Engineer: The target is ribonuclease VapC: MYLVDTNVFLEILLDQENADNAERFLRETPPSELAVSDFSVYSIGIILFKQKKHGVFREFVEDVLLRGGLSLLRLTPFDFESLVEASRKFHLDFDDAYQYTLARKYGLRIVSYDLDFDATDICRVTPLQAMR

The starting antibody Fv, numbered sequentially along each chain, is: VH: QVQLTESGPGLVAPSQSLSITCTVSGFYFIFVAIHWVRQPPGKGLEWLVVIRSDGSTSYNSALKSRLSISKDNSKSQVFLKMNSLQTDDTAMYYCARRKSFSYWGQGTTLTVSS VL: DIELTQSPATLSVTPGDSVSLSCRASQSVSKKLHWYQQKSHESPRLLIKYASTLESGIPSRFSGSGSGTDFTLSINSVETEDFGMYFCQQSEDDPVTFGGGTKLEIK

Computed backbone of the complex, before any changes:
Amino acid sequence: MYLVDTNVFLEILLDQENADNAERFLRETPPSELAVSDFSVYSIGIILFKQKKHGVFREFVEDVLLRGGLSLLRLTPFDFESLVEASRKFHLDFDDAYQYTLARKYGLRIVSYDLDFDATDICRVTPLQAMR
Amino acid sequence: QVQLTESGPGLVAPSQSLSITCTVSGFYFIFVAIHWVRQPPGKGLEWLVVIRSDGSTSYNSALKSRLSISKDNSKSQVFLKMNSLQTDDTAMYYCARRKSFSYWGQGTTLTVSS
Amino acid sequence: DIELTQSPATLSVTPGDSVSLSCRASQSVSKKLHWYQQKSHESPRLLIKYASTLESGIPSRFSGSGSGTDFTLSINSVETEDFGMYFCQQSEDDPVTFGGGTKLEIK
Repeated sequence: MYLVDTNVFLEILLDQENADNAERFLRETPPSELAVSDFSVYSIGIILFKQKKHGVFREFVEDVLLRGGLSLLRLTPFDFESLVEASRKFHLDFDDAYQYTLARKYGLRIVSYDLDFDATDICRVTPLQAMR
Repeated sequence: QVQLTESGPGLVAPSQSLSITCTVSGFYFIFVAIHWVRQPPGKGLEWLVVIRSDGSTSYNSALKSRLSISKDNSKSQVFLKMNSLQTDDTAMYYCARRKSFSYWGQGTTLTVSS
Repeated sequence: DIELTQSPATLSVTPGDSVSLSCRASQSVSKKLHWYQQKSHESPRLLIKYASTLESGIPSRFSGSGSGTDFTLSINSVETEDFGMYFCQQSEDDPVTFGGGTKLEIK
């Protein structure tokens, strides 16, 4: 089961270089094997609203979260000490520490283009690598 | 698999209008920008127009007065219209997706002739 | 409009040869330059995106280089299935534009 990092969705939503591989991964992986964090959803919202792409955000929520069936996961206040410790131990910023802590809490692999996760004990894969 | 399929009338008389359809199969249709590109027989490729997931459009400026594009998300279809057809509009018409055109349809031939 | 000039117009080669195709832009397109192969009676096929990124499923004998205005598609050890037309395309500015093509043919 995979935690899909923010940058994977942004590749698709912003039509970036890796959009086709990211889309293929999301399409070909069963929704029951995919999760997204609340933090990623909020980060996507902030970015799209700044670019005046409100319609793209609405359609992302409808297609990926509501119809797509991806699990929406979050940390609680009881998890934030672990987040702080992960940030210090692996030199992660808040964003990456949140995702790492969530992935560890639920026993997930991380799908991401962010190389910073390679410093952790979680095995990061790209969308292409996850499709084998 | 992402697939694009064009359909159109094949043969049209001069001064008439073209209407061609691109049907897109794929889980995330609304993330997809669809472009129309044409290729006259034995010649190069000419970009015509794009419609983006949010409905915004950009047109080839030389053809803008004759072109319109629209979509129907519920049918996963994109529609190209071209008015005032002339014989030099004879071409293969392709739909393609993303700005690095990673997917192309098989194309539909338009012949403009009496 | 950004003009893309491809050279040479035709390359005649023997299978096993290595070749380079050129695409020159009339103004900078940064790395937003893409390469396509088109065989007779087929749709174009994306080979290289963003100047140097190999598309999934494309043989490693294809590679791309360049930035700004000068771009090169390289084919190491041409195979018989590689003969056909090759186009470059820029996505830096609207309208999207294509090069005139290079025909790769058997000698």

Analyst: Every structure and outcome here is a computed prediction, with no experiment to confirm it.

Engineer: What comes of lysine in place of heavy Tyr103?

Analyst: It is predicted to be tolerated. This CDR-H3 tyrosine only grazes target Asp20 and Arg27, and lysine finds no lasting partner, so little seems at stake. The starting design remains the template, the best so far, on which each edit is made.

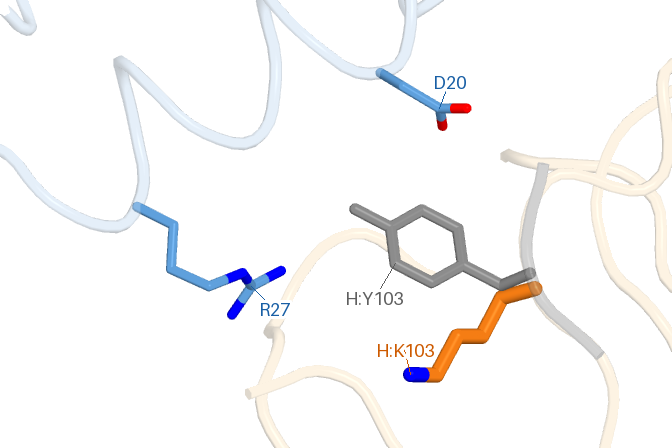
Lysine (orange) in place of heavy Tyr103 (gray), with target Asp20 and Arg27 (blue). Each close-up shows one of several predicted models, with close polar atoms joined by dashes; the discussion ignores those that don't recur across predictions.

Engineer: And valine in place of light Ser56?

Analyst: Predicted binding is about the same, so serine stays. Valine rests against target Arg24, which this CDR-L2 serine hardly reaches, but heavy Phe27, Ile30 and Phe31 lose some packing, perhaps cancelling the gain.

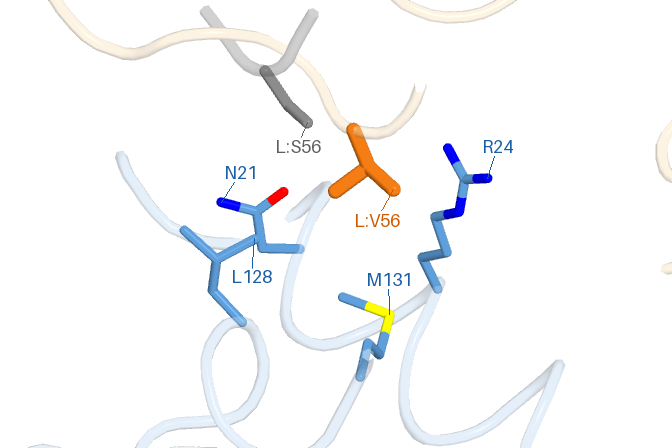
Valine in place of light Ser56, with target Asn21 and Arg24.

Engineer: What about tryptophan in place of heavy Tyr28?

Analyst: That is predicted to be advantageous, and it enters the template. The CDR-H1 tyrosine skims target Leu26, Arg27 and Asp63, whereas tryptophan settles against Leu26, Val64 and Leu70. Its larger ring probably covers this hydrophobic patch better, although heavy Phe31 loses its packing with target Phe60.

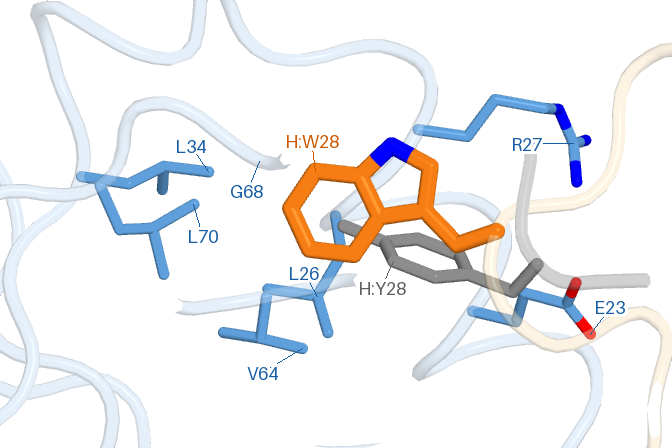
Tryptophan in place of heavy Tyr28, with target Leu26, Val64 and Leu70.

Engineer: How does lysine in place of heavy Phe31 fare?

Analyst: It is predicted to weaken binding and is dropped. In this template the ring lightly touches target Leu13, Glu59 and Phe60. Lysine lies against target Glu59 and forms a salt bridge with Asp63, but also approaches Arg67, where repulsion may offset the new pairing.

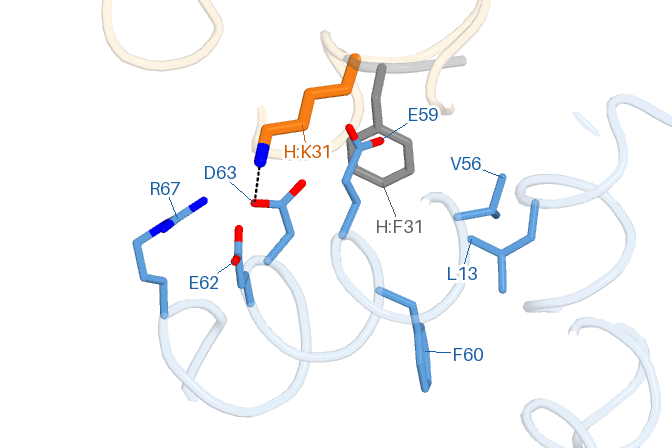
Lysine in place of heavy Phe31, with target Glu59, Asp63 and Arg67.

Engineer: The next step puts asparagine in place of heavy Phe29.

Analyst: The edit is predicted to be damaging. Phenylalanine nestles against target Ile12, Leu13, Glu23 and Val64, while asparagine holds no stable contact, and heavy Trp28 loses target Leu70. A small polar group seems a poor substitute on this largely nonpolar surface.

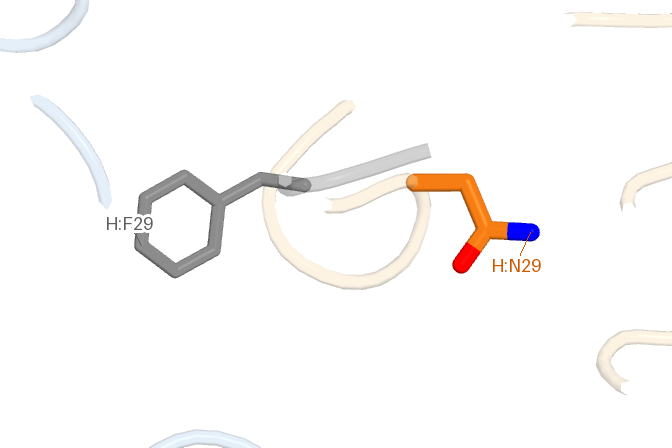
Asparagine in place of heavy Phe29, with the old binder laid onto the new pose.

Engineer: And tyrosine in place of heavy Phe29?

Analyst: This is predicted to be severely damaging, so phenylalanine stays. The added hydroxyl may be unwelcome among the target's hydrophobic residues, but the variant cannot be placed reliably, which leaves the cause uncertain.

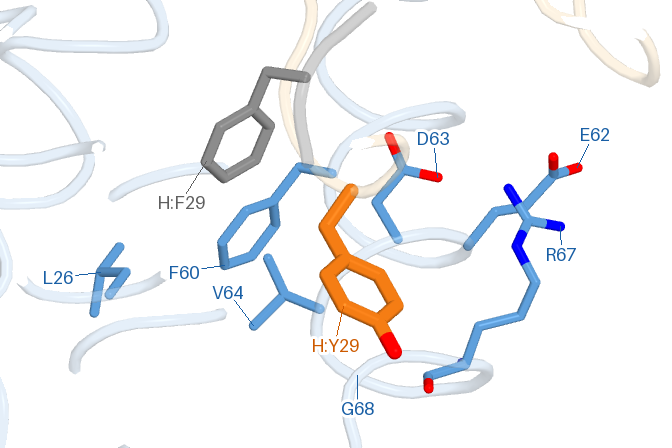
Tyrosine in place of heavy Phe29, laid onto the earlier pose, with target Leu26, Phe60 and Val64.

Engineer: What happens with tyrosine in place of heavy Arg97?

Analyst: It is predicted to strengthen binding greatly and joins the template. In CDR-H3, a salt bridge to target Glu23 gives way to a hydrogen bond and packing with that residue. The antibody shifts, bringing heavy Ile30 onto target Phe60 and heavy Phe31 onto target Phe9 and Leu26. Some contacts go, including the bridge from heavy Arg98 to target Glu23, but the added packing plausibly outweighs them.

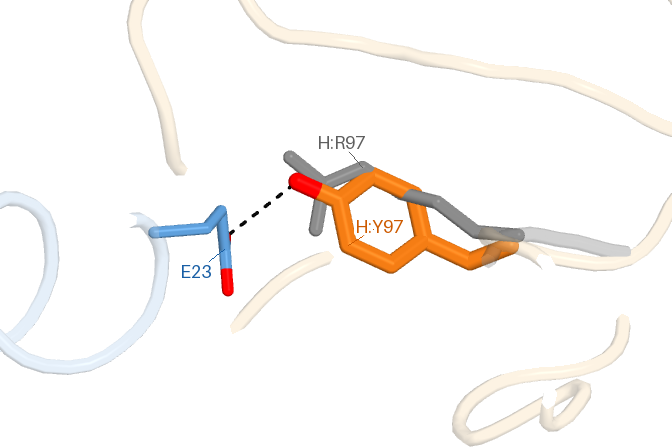
Tyrosine in place of heavy Arg97 beside target Glu23, with the old binder laid onto the new pose.

Engineer: And lysine in place of heavy Ile30?

Analyst: The edit is predicted to be advantageous and is carried forward. Isoleucine contacts target Val56, Glu59, Phe60 and Asp63. Lysine keeps only the acidic pair and forms a salt bridge with Asp63, so charge matching may explain the gain. The pose also moves: heavy Phe27 leaves target Glu23, Leu26 and Arg27 for Asp63 and Val64, and heavy Trp28 reaches target Ile12.

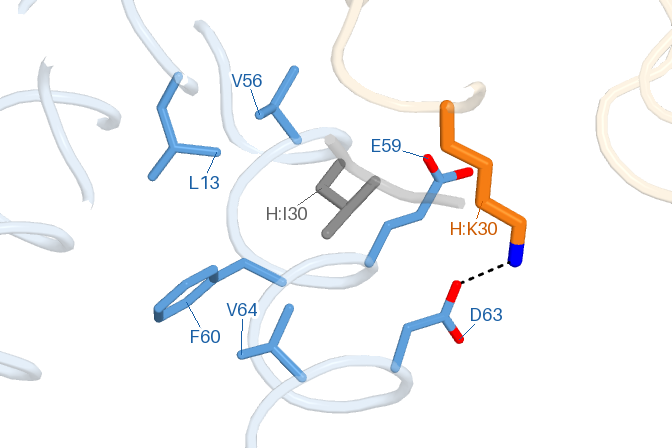
Lysine in place of heavy Ile30, with target Glu59 and Asp63.

Engineer: What does lysine in place of heavy Tyr97 do?

Analyst: Binding is predicted to weaken, so the template stands. Lysine forms salt bridges with target Asp20 and Glu23, but the ring's packing on Glu23 disappears, and heavy Phe27 leaves target Asp63 and Val64. As with arginine, charge here seems worth less than tyrosine's fit.

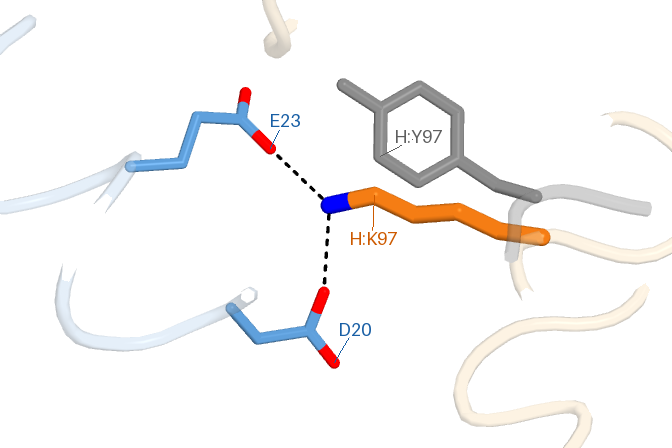
Lysine in place of heavy Tyr97, with target Asp20 and Glu23.

Engineer: How about valine in place of heavy Phe31?

Analyst: It is predicted to be highly damaging and is discarded. Phenylalanine now spans target Leu13, Val56, Glu59 and Phe60. Valine retains only Leu13 and Glu59, apparently too short to cover the patch. Heavy Lys30 also ends up near the like-charged target Arg67.

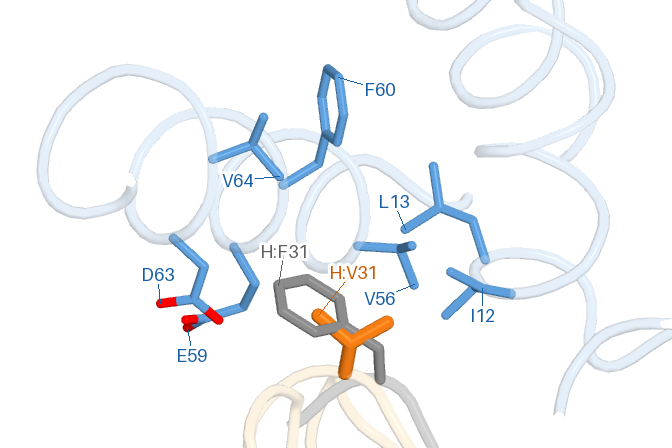
Valine in place of heavy Phe31, with target Leu13, Val56, Glu59 and Phe60.

Engineer: And serine in place of heavy Tyr97?

Analyst: Binding is predicted to weaken sharply, so tyrosine stays. Serine has a hydroxyl too, but presumably lacks the reach, keeping neither the hydrogen bond nor the packing with target Glu23. Heavy Arg98, which pairs with that glutamate in the current template, loses it as well.

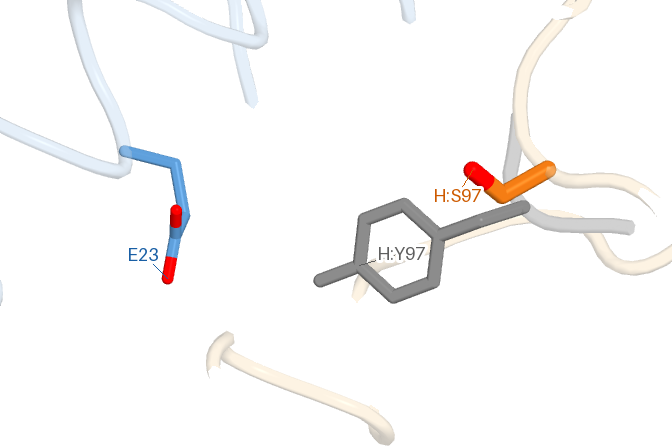
Serine in place of heavy Tyr97, with target Glu23.

Engineer: This step puts glycine in place of heavy Trp28.

Analyst: That is predicted to be very damaging and is not kept. Tryptophan lies across target Ile12, Glu23, Leu26 and Val64, whereas glycine offers only a backbone hydrogen bond to Glu23. The lost hydrophobic cover is a likely cause, and glycine may also loosen the loop.

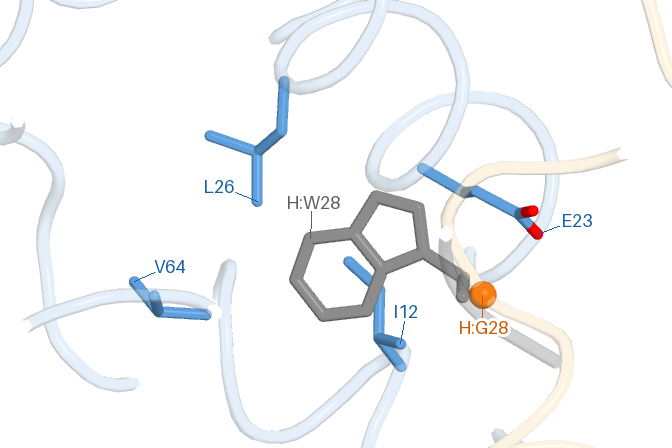
Glycine in place of heavy Trp28, with target Ile12, Glu23, Leu26 and Val64.

Engineer: What about tyrosine in place of heavy Trp28?

Analyst: The reversal is predicted to weaken binding greatly, so tryptophan remains. Tyrosine meets target Leu26 and Arg27 and makes a backbone hydrogen bond to Arg67, but misses Ile12 and Val64. This suggests the patch needs tryptophan's broad nonpolar face, beyond simply an aromatic ring.

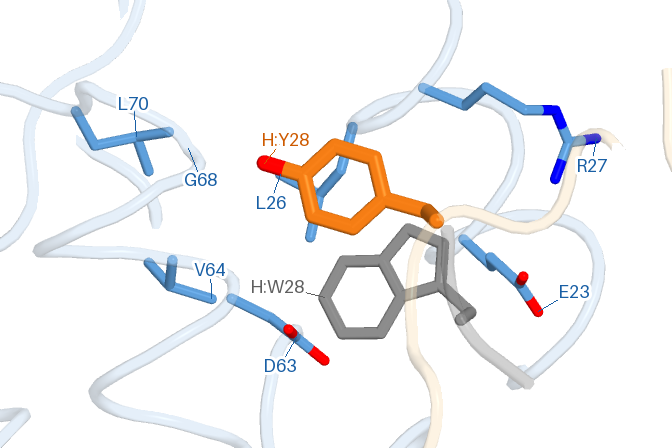
Tyrosine in place of heavy Trp28, with target Leu26, Arg27 and Val64.

Engineer: And asparagine in place of light Lys49?

Analyst: It is predicted to be tolerated, leaving the template unchanged. This framework lysine forms a salt bridge with target Asp20, while asparagine only brushes Glu17 and Asp20. The bridge appears dispensable, perhaps because heavy Arg98 also pairs with that aspartate.

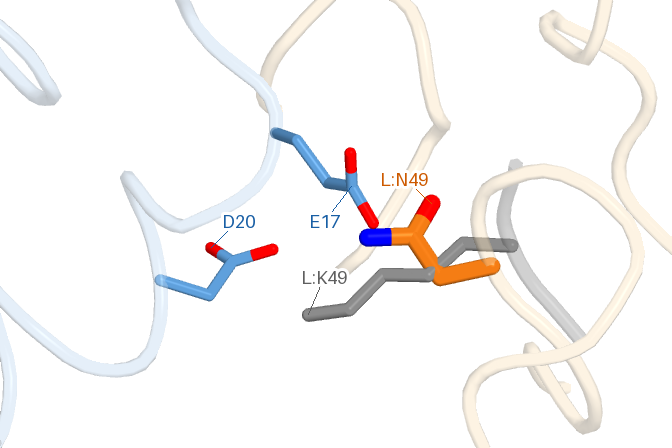
Asparagine in place of light Lys49, with target Glu17 and Asp20.

Engineer: What follows from methionine in place of light Tyr50?

Analyst: The predicted effect is neutral, and tyrosine stays. Either side chain leans on target Glu17 from CDR-L2. Heavy Lys99 and Ser100 gain hydrogen bonds to target Asp15 and Asp20 respectively, while light Lys31 loses its salt bridge to target Glu17, seemingly an even trade.

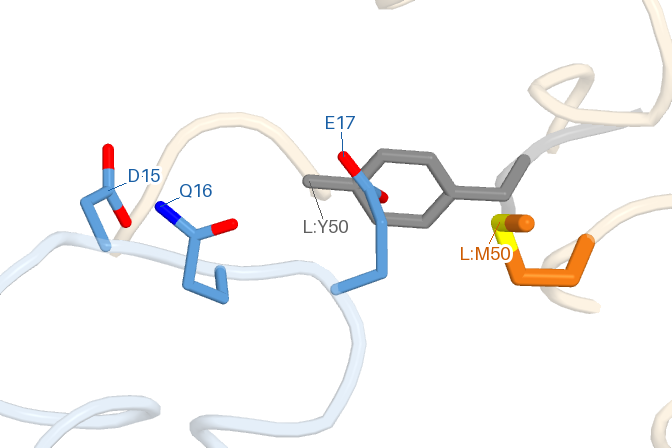
Methionine in place of light Tyr50, with target Asp15, Gln16 and Glu17.

Engineer: And leucine in place of heavy Asp54?

Analyst: It is predicted to be strongly damaging and is left out. The CDR-H2 aspartate sits against target Lys53, and leucine extends that contact to Gly55 and Val56, so packing does not explain the result. Removing a negative charge beside the lysine may matter. Heavy Lys30 also nears target Arg67, and light Lys31 loses its bridge to target Glu17.

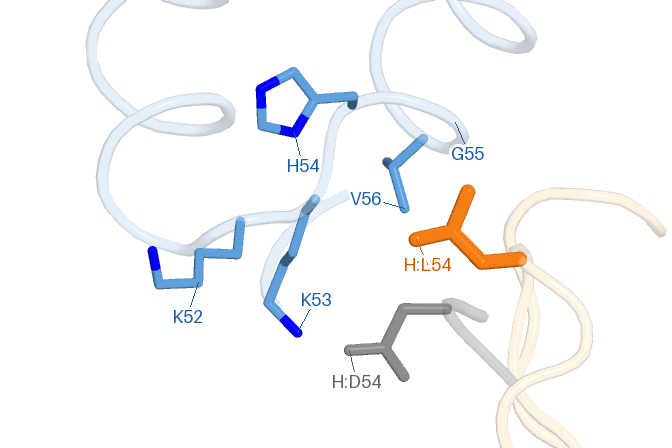
Leucine in place of heavy Asp54, with target Lys53, Gly55 and Val56.

Engineer: Which design is best overall?

Analyst: The one carrying heavy Trp28, Lys30 and Tyr97. It has a confidently modelled interface and is predicted to bind far better than the start: VH: QVQLTESGPGLVAPSQSLSITCTVSGFWFKFVAIHWVRQPPGKGLEWLVVIRSDGSTSYNSALKSRLSISKDNSKSQVFLKMNSLQTDDTAMYYCAYRKSFSYWGQGTTLTVSS VL: DIELTQSPATLSVTPGDSVSLSCRASQSVSKKLHWYQQKSHESPRLLIKYASTLESGIPSRFSGSGSGTDFTLSINSVETEDFGMYFCQQSEDDPVTFGGGTKLEIK

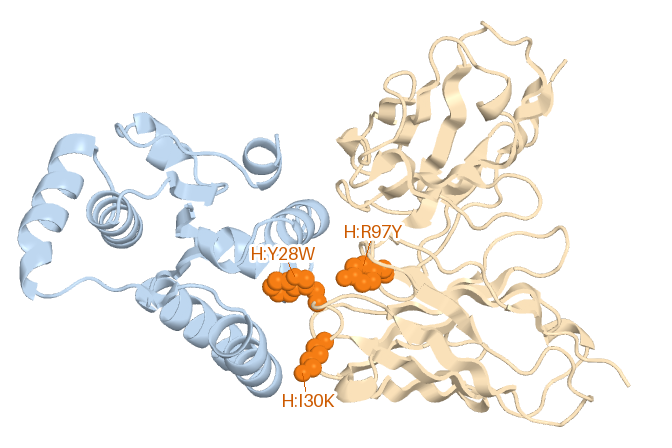
The final complex, with the target pale blue, the antibody pale orange and the edited side chains as orange spheres.

Engineer: What does this target want from a binder?

Analyst: The predictions favor large hydrophobic rings in CDR-H1: heavy Trp28 over target Ile12, Leu26 and Val64, heavy Phe31 over target Leu13, Val56 and Phe60, and heavy Phe29 retained. At the acidic residues, they favor heavy Lys30 paired with target Asp63 and heavy Tyr97 against target Glu23, with heavy Arg98 bridging target Asp20 and Glu23.

They disfavor shrinking those CDR-H1 rings, adding a hydroxyl to heavy Phe29, trading heavy Tyr97 for a positive or small side chain, and putting leucine at heavy Asp54. Heavy Tyr103 and light Lys49, Tyr50 and Ser56 accept the edits tried, without predicted benefit.